# Fitting a nanobody to a Burkholderiales thioesterase

The nanobody covers a patch of strands and adjoining loops on its target, a thioesterase from Burkholderiales. This surface mixes hydrophobic side chains, charged groups and exposed backbone.

Target sequence: MNKVAARQAFEQALNNHRPDFEAFFLARLLNLRFEYPDQHCVITFELEDFMFNPQGSLHGGIIATVMDISMGHLLNRLQGPGTTLEMKTQYVKAVRTGAIRCCGELIKLGQGISFLRSTMTDAEAEVVAFATATWKRLK

Starting nanobody: QVQLVESGGGLVQAGGSLRLSCAASGSISDFAVMGWYRQAPGKQRELVAAIIGSVYIVYADSVKGRFTLSRDNAKNTVYLQMNSLKPEDTAVYYCNVKSFGSYWGQGTQVTVSS

Predicted structure:
Amino acid sequence: MNKVAARQAFEQALNNHRPDFEAFFLARLLNLRFEYPDQHCVITFELEDFMFNPQGSLHGGIIATVMDISMGHLLNRLQGPGTTLEMKTQYVKAVRTGAIRCCGELIKLGQGISFLRSTMTDAEAEVVAFATATWKRLK
Amino acid sequence: QVQLVESGGGLVQAGGSLRLSCAASGSISDFAVMGWYRQAPGKQRELVAAIIGSVYIVYADSVKGRFTLSRDNAKNTVYLQMNSLKPEDTAVYYCNVKSFGSYWGQGTQVTVSS
Repeated sequence: MNKVAARQAFEQALNNHRPDFEAFFLARLLNLRFEYPDQHCVITFELEDFMFNPQGSLHGGIIATVMDISMGHLLNRLQGPGTTLEMKTQYVKAVRTGAIRCCGELIKLGQGISFLRSTMTDAEAEVVAFATATWKRLK
Repeated sequence: QVQLVESGGGLVQAGGSLRLSCAASGSISDFAVMGWYRQAPGKQRELVAAIIGSVYIVYADSVKGRFTLSRDNAKNTVYLQMNSLKPEDTAVYYCNVKSFGSYWGQGTQVTVSS
């Protein structure tokens, strides 16, 4: 593991995080960048080796985390904060380097319960994973 | 199983335009990423453009502003409008659909003469 990069990522996250959407510690640690084109939430980030499973590819838990964030941030933008009730993730391809893109979008926006999906791709638009989820509105 | 039929390739002079189309048939996932790749002689295959999700489109830097990807969901067809073509765009262009698996067309040759 590149310890200098890991320490730098941790320190910048400690110094720059706020308890808010896009700014919370985990988003800063992973250095997630957010865009909201056409009712999507598009997250981009660069792989760092502190994100890897023991086999040296992007950890399935990190993949799921970023997909969950993409859906939750989209929902928050549309109707305010929600919480994940369930999420199913299908892992398609291991990824070890480069830029990752994660695109969250609505299946159906409800008053209290909404259905969303997320697609994660690499820099070549190869599918890394996809997910569906059910979200509950908090307020 | 997905089948892909590409069309629209050919010979064109630099500065010209071509429109590629790819008709997809079979069972296509709602999650499918659809797009175009190209391979020039002696080079690795590279992404040209892909549509991710409903409407989010990514383009290779070399084609931004010149190429436009679009999709007709009713026909399961993607189109690549190629304008301001350069000799560097000469390649075999492949339609691609990805979900759990990856499906490729047979390729269509695009040749841009100077």

The structures and binding effects described here, however plausible, are computed rather than measured. Numbering runs sequentially along each chain, not by an antibody scheme, and residues belong to the binder unless marked as the target's.

## Y56R+V58A

Problem: Would Y56R+V58A be expected to bind less well than the starting design?

Solution: Yes, much weaker binding is predicted. In CDR2 of the starting design, Y56 rests against target P37, V42 and R101, while V58 also meets target R101. The variant cannot be placed reliably, so its contacts are unknown. Losing the ring, adding positive charge near a target arginine and shortening V58 could all contribute.

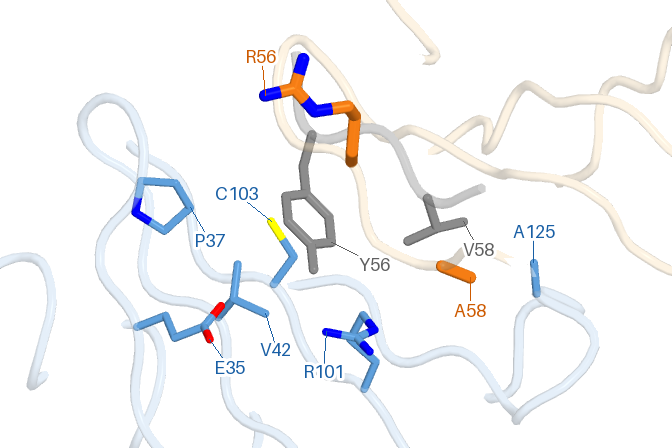
Y56R+V58A near target P37, V42 and R101, with old side chains gray, new ones orange and target residues blue. The close-ups each come from a single predicted structure, whose polar contacts are dashed; a bond that most other predictions lack is treated as absent in the text.

## K98Q+S99A

Problem: How does predicted affinity change with K98Q+S99A?

Solution: Predicted affinity rises sharply, and both mutations are carried forward. In CDR3, K98 forms a salt bridge with target E126. Q98 instead hydrogen-bonds to the backbone of target A125 and V127 and lies against the latter. A99, like the serine, only grazes the target. Some CDR1 contacts from D30 and F31 disappear. A neutral amide may suit this target loop's backbone especially well, though neither mutation is tested alone.

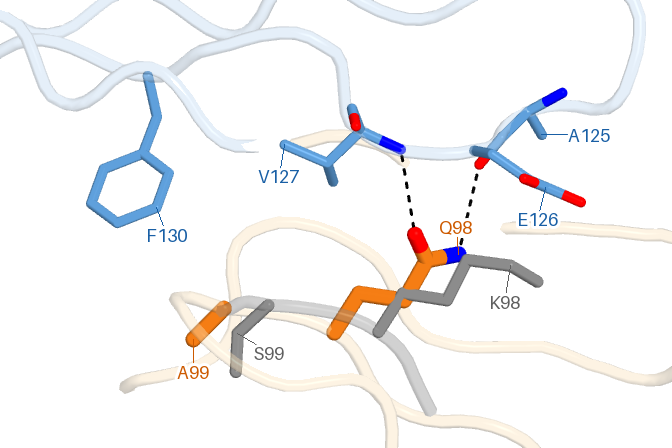
K98Q+S99A beside target A125, E126, V127 and F130.

## S29T+A50Q

Problem: Is the predicted effect of S29T+A50Q on affinity positive, negative or null?

Solution: Strongly negative, relative to the best design so far. Position 29 loses a faint contact with target R117. A50 in CDR2 just reaches target A125, whereas Q50 hydrogen-bonds to its backbone. However, L47, I52 and Y56 lose their packing against target E124, T121 and R101, respectively, suggesting that the longer side chain displaces its neighbors.

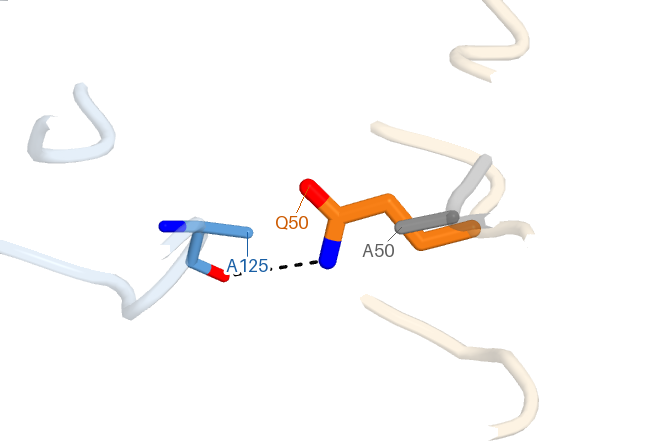
A50Q beside target A125.

## G53L+Y56G

Problem: If the G53L+Y56G variant were made, would it be expected to lose grip on the target?

Solution: Yes, its predicted grip loosens greatly. Beforehand, G53 skims target E105 and R117, and Y56 covers target P37, V42, R101 and C103. No dependable arrangement emerges for the variant. Glycine cannot replace the ring's packing, and leucine may crowd position 53.

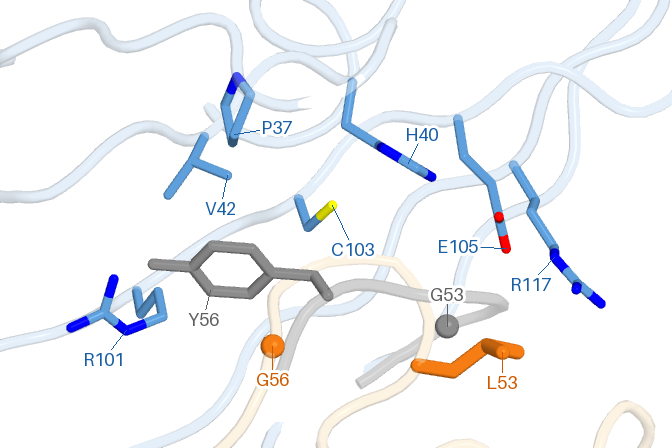
G53L+Y56G among target P37, V42, R101, C103, E105 and R117.

## S54G+V58M

Problem: Would weaker binding be expected from S54G+V58M than from the best design so far?

Solution: Yes, far weaker binding is predicted. S54 hydrogen-bonds to target E105 through both backbone and side chain, but G54 keeps no stable contact. M58 retains valine's contact with target R101 and adds target A123 and A125. Elsewhere, A32 and G53 gain contacts while V33, I52 and Y56 lose some. The gains apparently fail to offset the lost polar anchor and shifted packing.

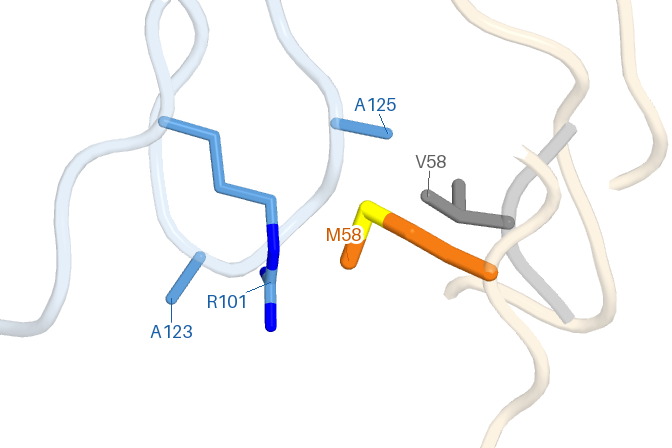
V58M near target R101, A123 and A125.

## S29A+V55S

Problem: What happens to predicted affinity with S29A+V55S?

Solution: Predicted affinity rises, and both mutations join the best design so far. V55 in CDR2 leans on target H40; S55 hydrogen-bonds to it, and Y56 now touches that histidine too. A29 gives up serine's slight contact with target R117. The hydroxyl pairing with histidine is a plausible explanation, although its effect is not isolated.

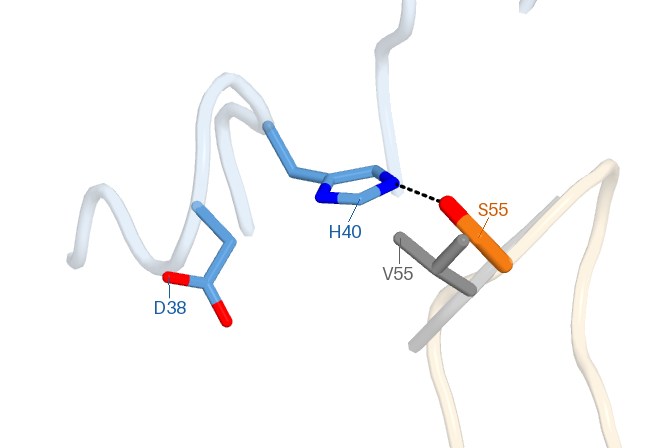
V55S beside target D38 and H40.

## A32V+F100L

Problem: Is the computed effect of A32V+F100L on affinity positive, negative or null?

Solution: Positive, and both mutations are kept. A32 in CDR1 hardly reaches target T119, V127 and F130, while V32 nestles against all three. L100 in CDR3 preserves phenylalanine's contacts with target Q90 and F130. Valine probably fills a largely hydrophobic gap, but leucine may contribute too.

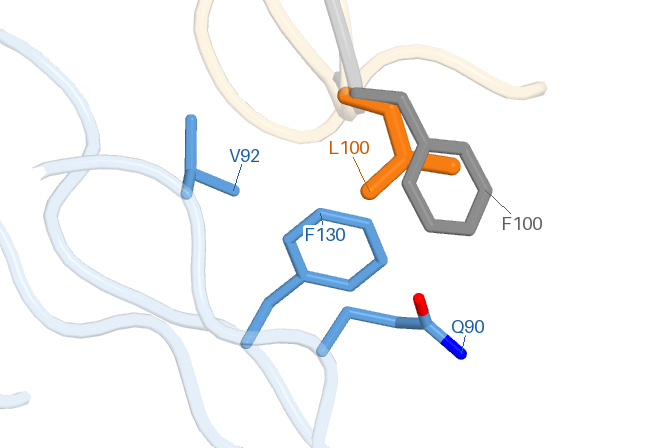
F100L near target Q90, V92 and F130.

## S55I+Y56W

Problem: Would the S55I+Y56W variant be expected to lose grip?

Solution: Yes, its modelled grip loosens. I55 replaces serine's hydrogen bond to target H40 with simple packing. W56 keeps tyrosine's contacts with target P37, V42 and C103 but misses target H40. Either change around this histidine could account for the decline.

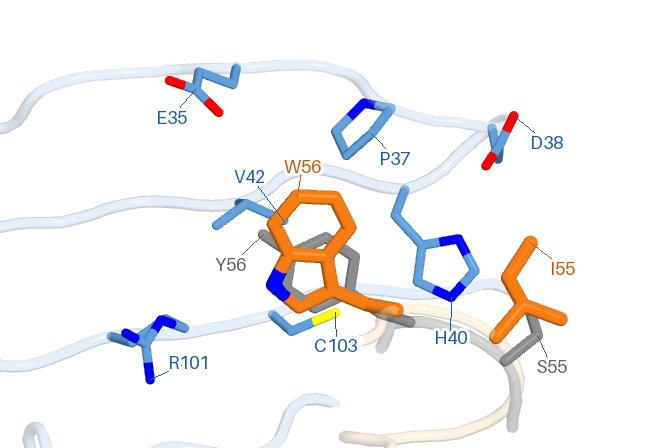
S55I+Y56W among target P37, H40, V42 and C103.

## M34L+A99G

Problem: Would M34L+A99G be expected to bind less well than the best design so far?

Solution: No, comparable binding is predicted, and the pair is not adopted. Neither methionine nor leucine at CDR1 position 34 engages the target steadily. A99 by now sits against target F130, whereas G99 only brushes target V92, V127 and F130. A new contact between Q98 and target E126 may compensate.

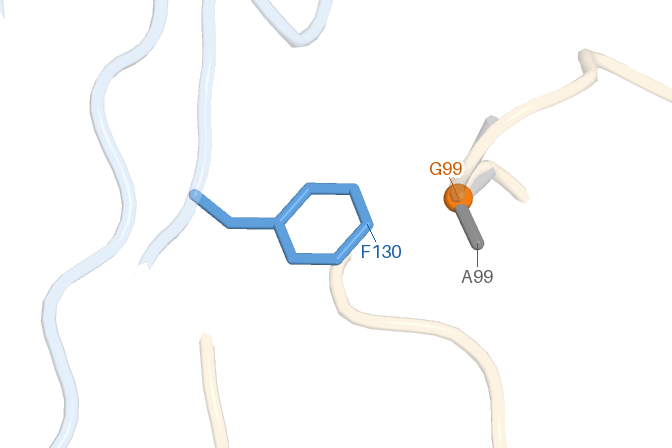
A99G beside target F130.

## A99G+L100D

Problem: What change in predicted affinity results from A99G+L100D?

Solution: Predicted affinity falls steeply. A99 and L100 both contact target F130, with L100 also meeting target Q90, but the variant has no trustworthy placement. Since A99G is tolerated alongside M34L, aspartate is the likelier cause: burying a charge against an aromatic face is usually costly.

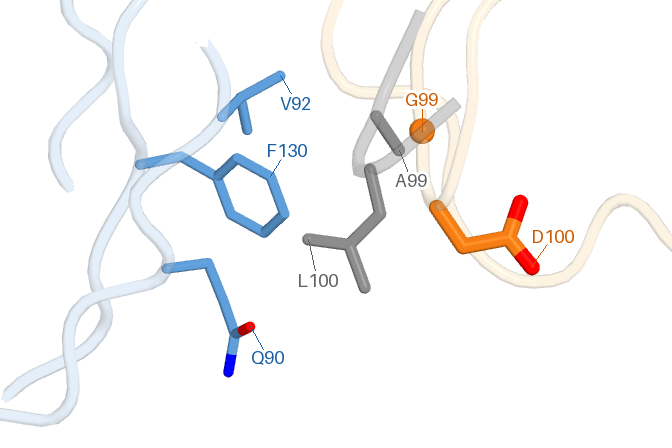
A99G+L100D overlaid on the parent design's pose, near target Q90, V92 and F130.

## S55T+L100V

Problem: Is the predicted effect of S55T+L100V on affinity positive, negative or null?

Solution: Roughly null, so the best design so far stands. T55 retains a hydroxyl and, like serine, hydrogen-bonds to target H40. V100 loses leucine's contact with target Q90 but stays against target F130, which suggests that the aromatic partner matters more.

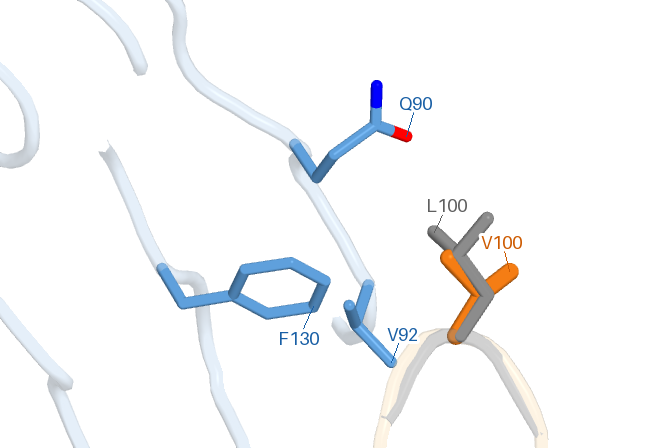
L100V near target Q90, V92 and F130.

## V58I+A99G

Problem: If V58I+A99G were made, would it be expected to lose grip?

Solution: No, its predicted grip stays about the same, and neither mutation is retained. I58 meets target R101 just as valine does. G99 again loosens the contact with target F130, and L47 loses its backbone hydrogen bond to target E124, with little net consequence.

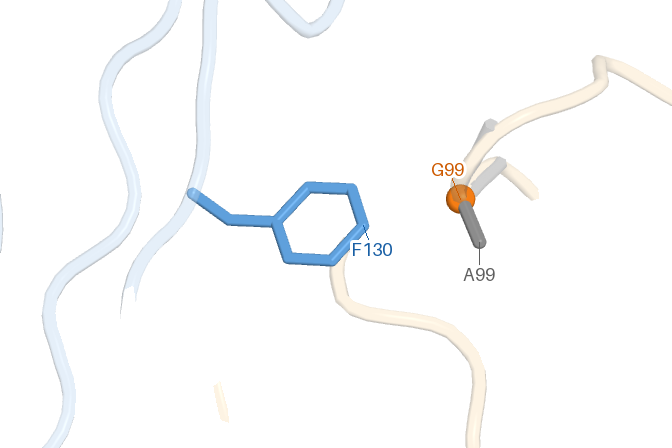
A99G next to target F130.

## V33L+A50P

Problem: Would weaker binding be expected from V33L+A50P than from the best design so far?

Solution: Yes, weaker binding is predicted. L33 keeps valine's contact with target V127 and adds target A125, which P50 also presses more closely than alanine does. In the framework, Y37 shifts its hydrogen bond from the backbone of target E124 to that of target A125, and L47 loses its bond to target E124. The added bulk may push this target loop out of place.

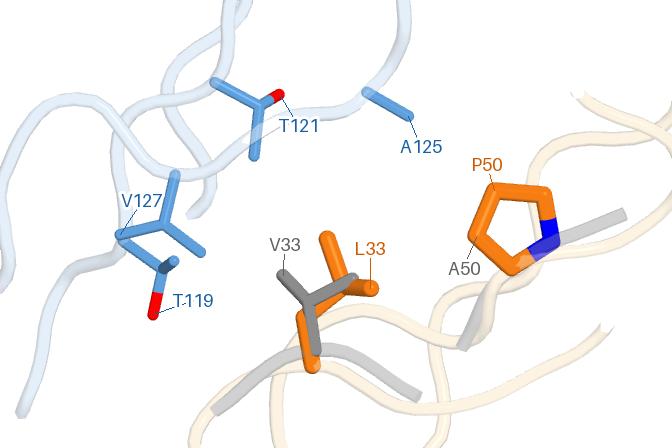
V33L+A50P among target T119, T121, A125 and V127.

## A50N+S54Q

Problem: How does predicted affinity respond to A50N+S54Q?

Solution: Predicted affinity drops greatly. Q54 keeps the backbone hydrogen bond to target E105, but its side chain bonds to target R117 instead. N50, like alanine, scarcely reaches target A125. Meanwhile, L47 parts from target E124 and I52 from target T121. Similar losses accompany A50Q, hinting at crowding, though the missing serine may also matter.

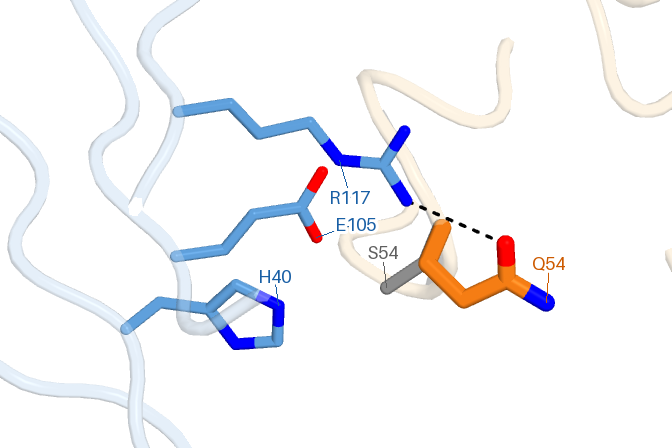
S54Q near target H40, E105 and R117.

## I52F+Y56E

Problem: Is the computed effect of I52F+Y56E on affinity positive, negative or null?

Solution: Strongly negative. I52 lies across target T119 and T121, and Y56 spans target P37, H40, V42 and C103. The variant's position is too uncertain to assign contacts. Phenylalanine may be too bulky against the strand, and glutamate seems poorly suited to the mostly nonpolar patch beneath tyrosine.

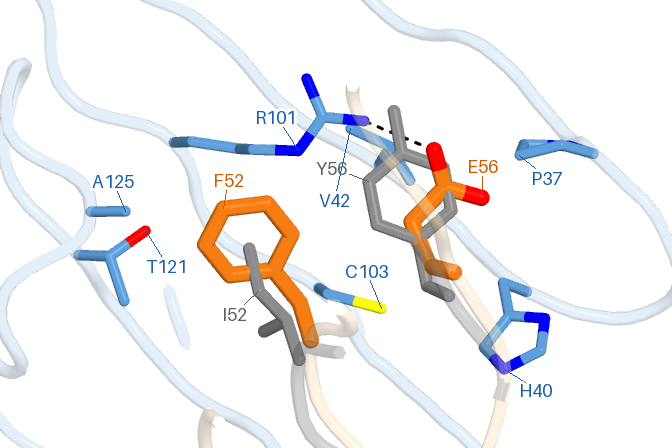
I52F+Y56E among target P37, H40, V42, C103 and T121.

## What this target wants from a binder

The best design overall carries S29A+A32V+V55S+K98Q+S99A+F100L. It is predicted to bind far better than the start, and its interface is modelled with confidence.

Final sequence: QVQLVESGGGLVQAGGSLRLSCAASGSIADFVVMGWYRQAPGKQRELVAAIIGSSYIVYADSVKGRFTLSRDNAKNTVYLQMNSLKPEDTAVYYCNVQALGSYWGQGTQVTVSS

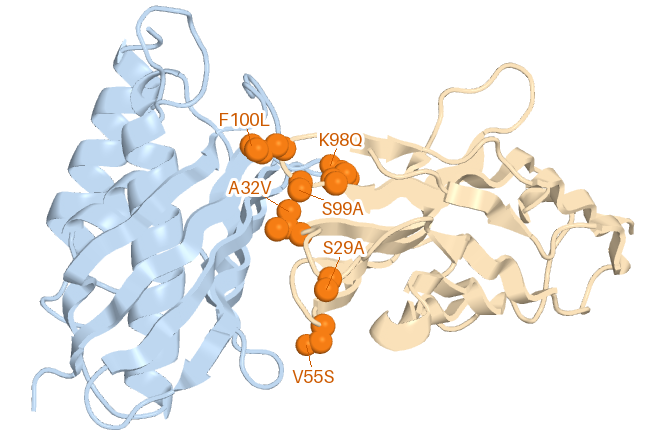
The final complex, with the target pale blue, the binder pale orange and side chains that differ from the start as orange spheres.

The predictions favor hydrophobic packing around target V127 and F130, supplied by V32, V33, A99 and L100, with Q98 offering an amide to the backbone of target A125 and V127. Framework Y37 and L47 hold the same loop at target E124. In CDR2, the predictions favor small hydroxyl side chains at 54 and 55 for target E105 and H40, tyrosine at 56 over target P37, V42 and C103, and aliphatic residues at 52 and 58.

The predictions disfavor variants that enlarge A50, replace S54 or Y56, or put aspartate at 100. Because every variant carries paired mutations, these preferences for individual positions remain inferences.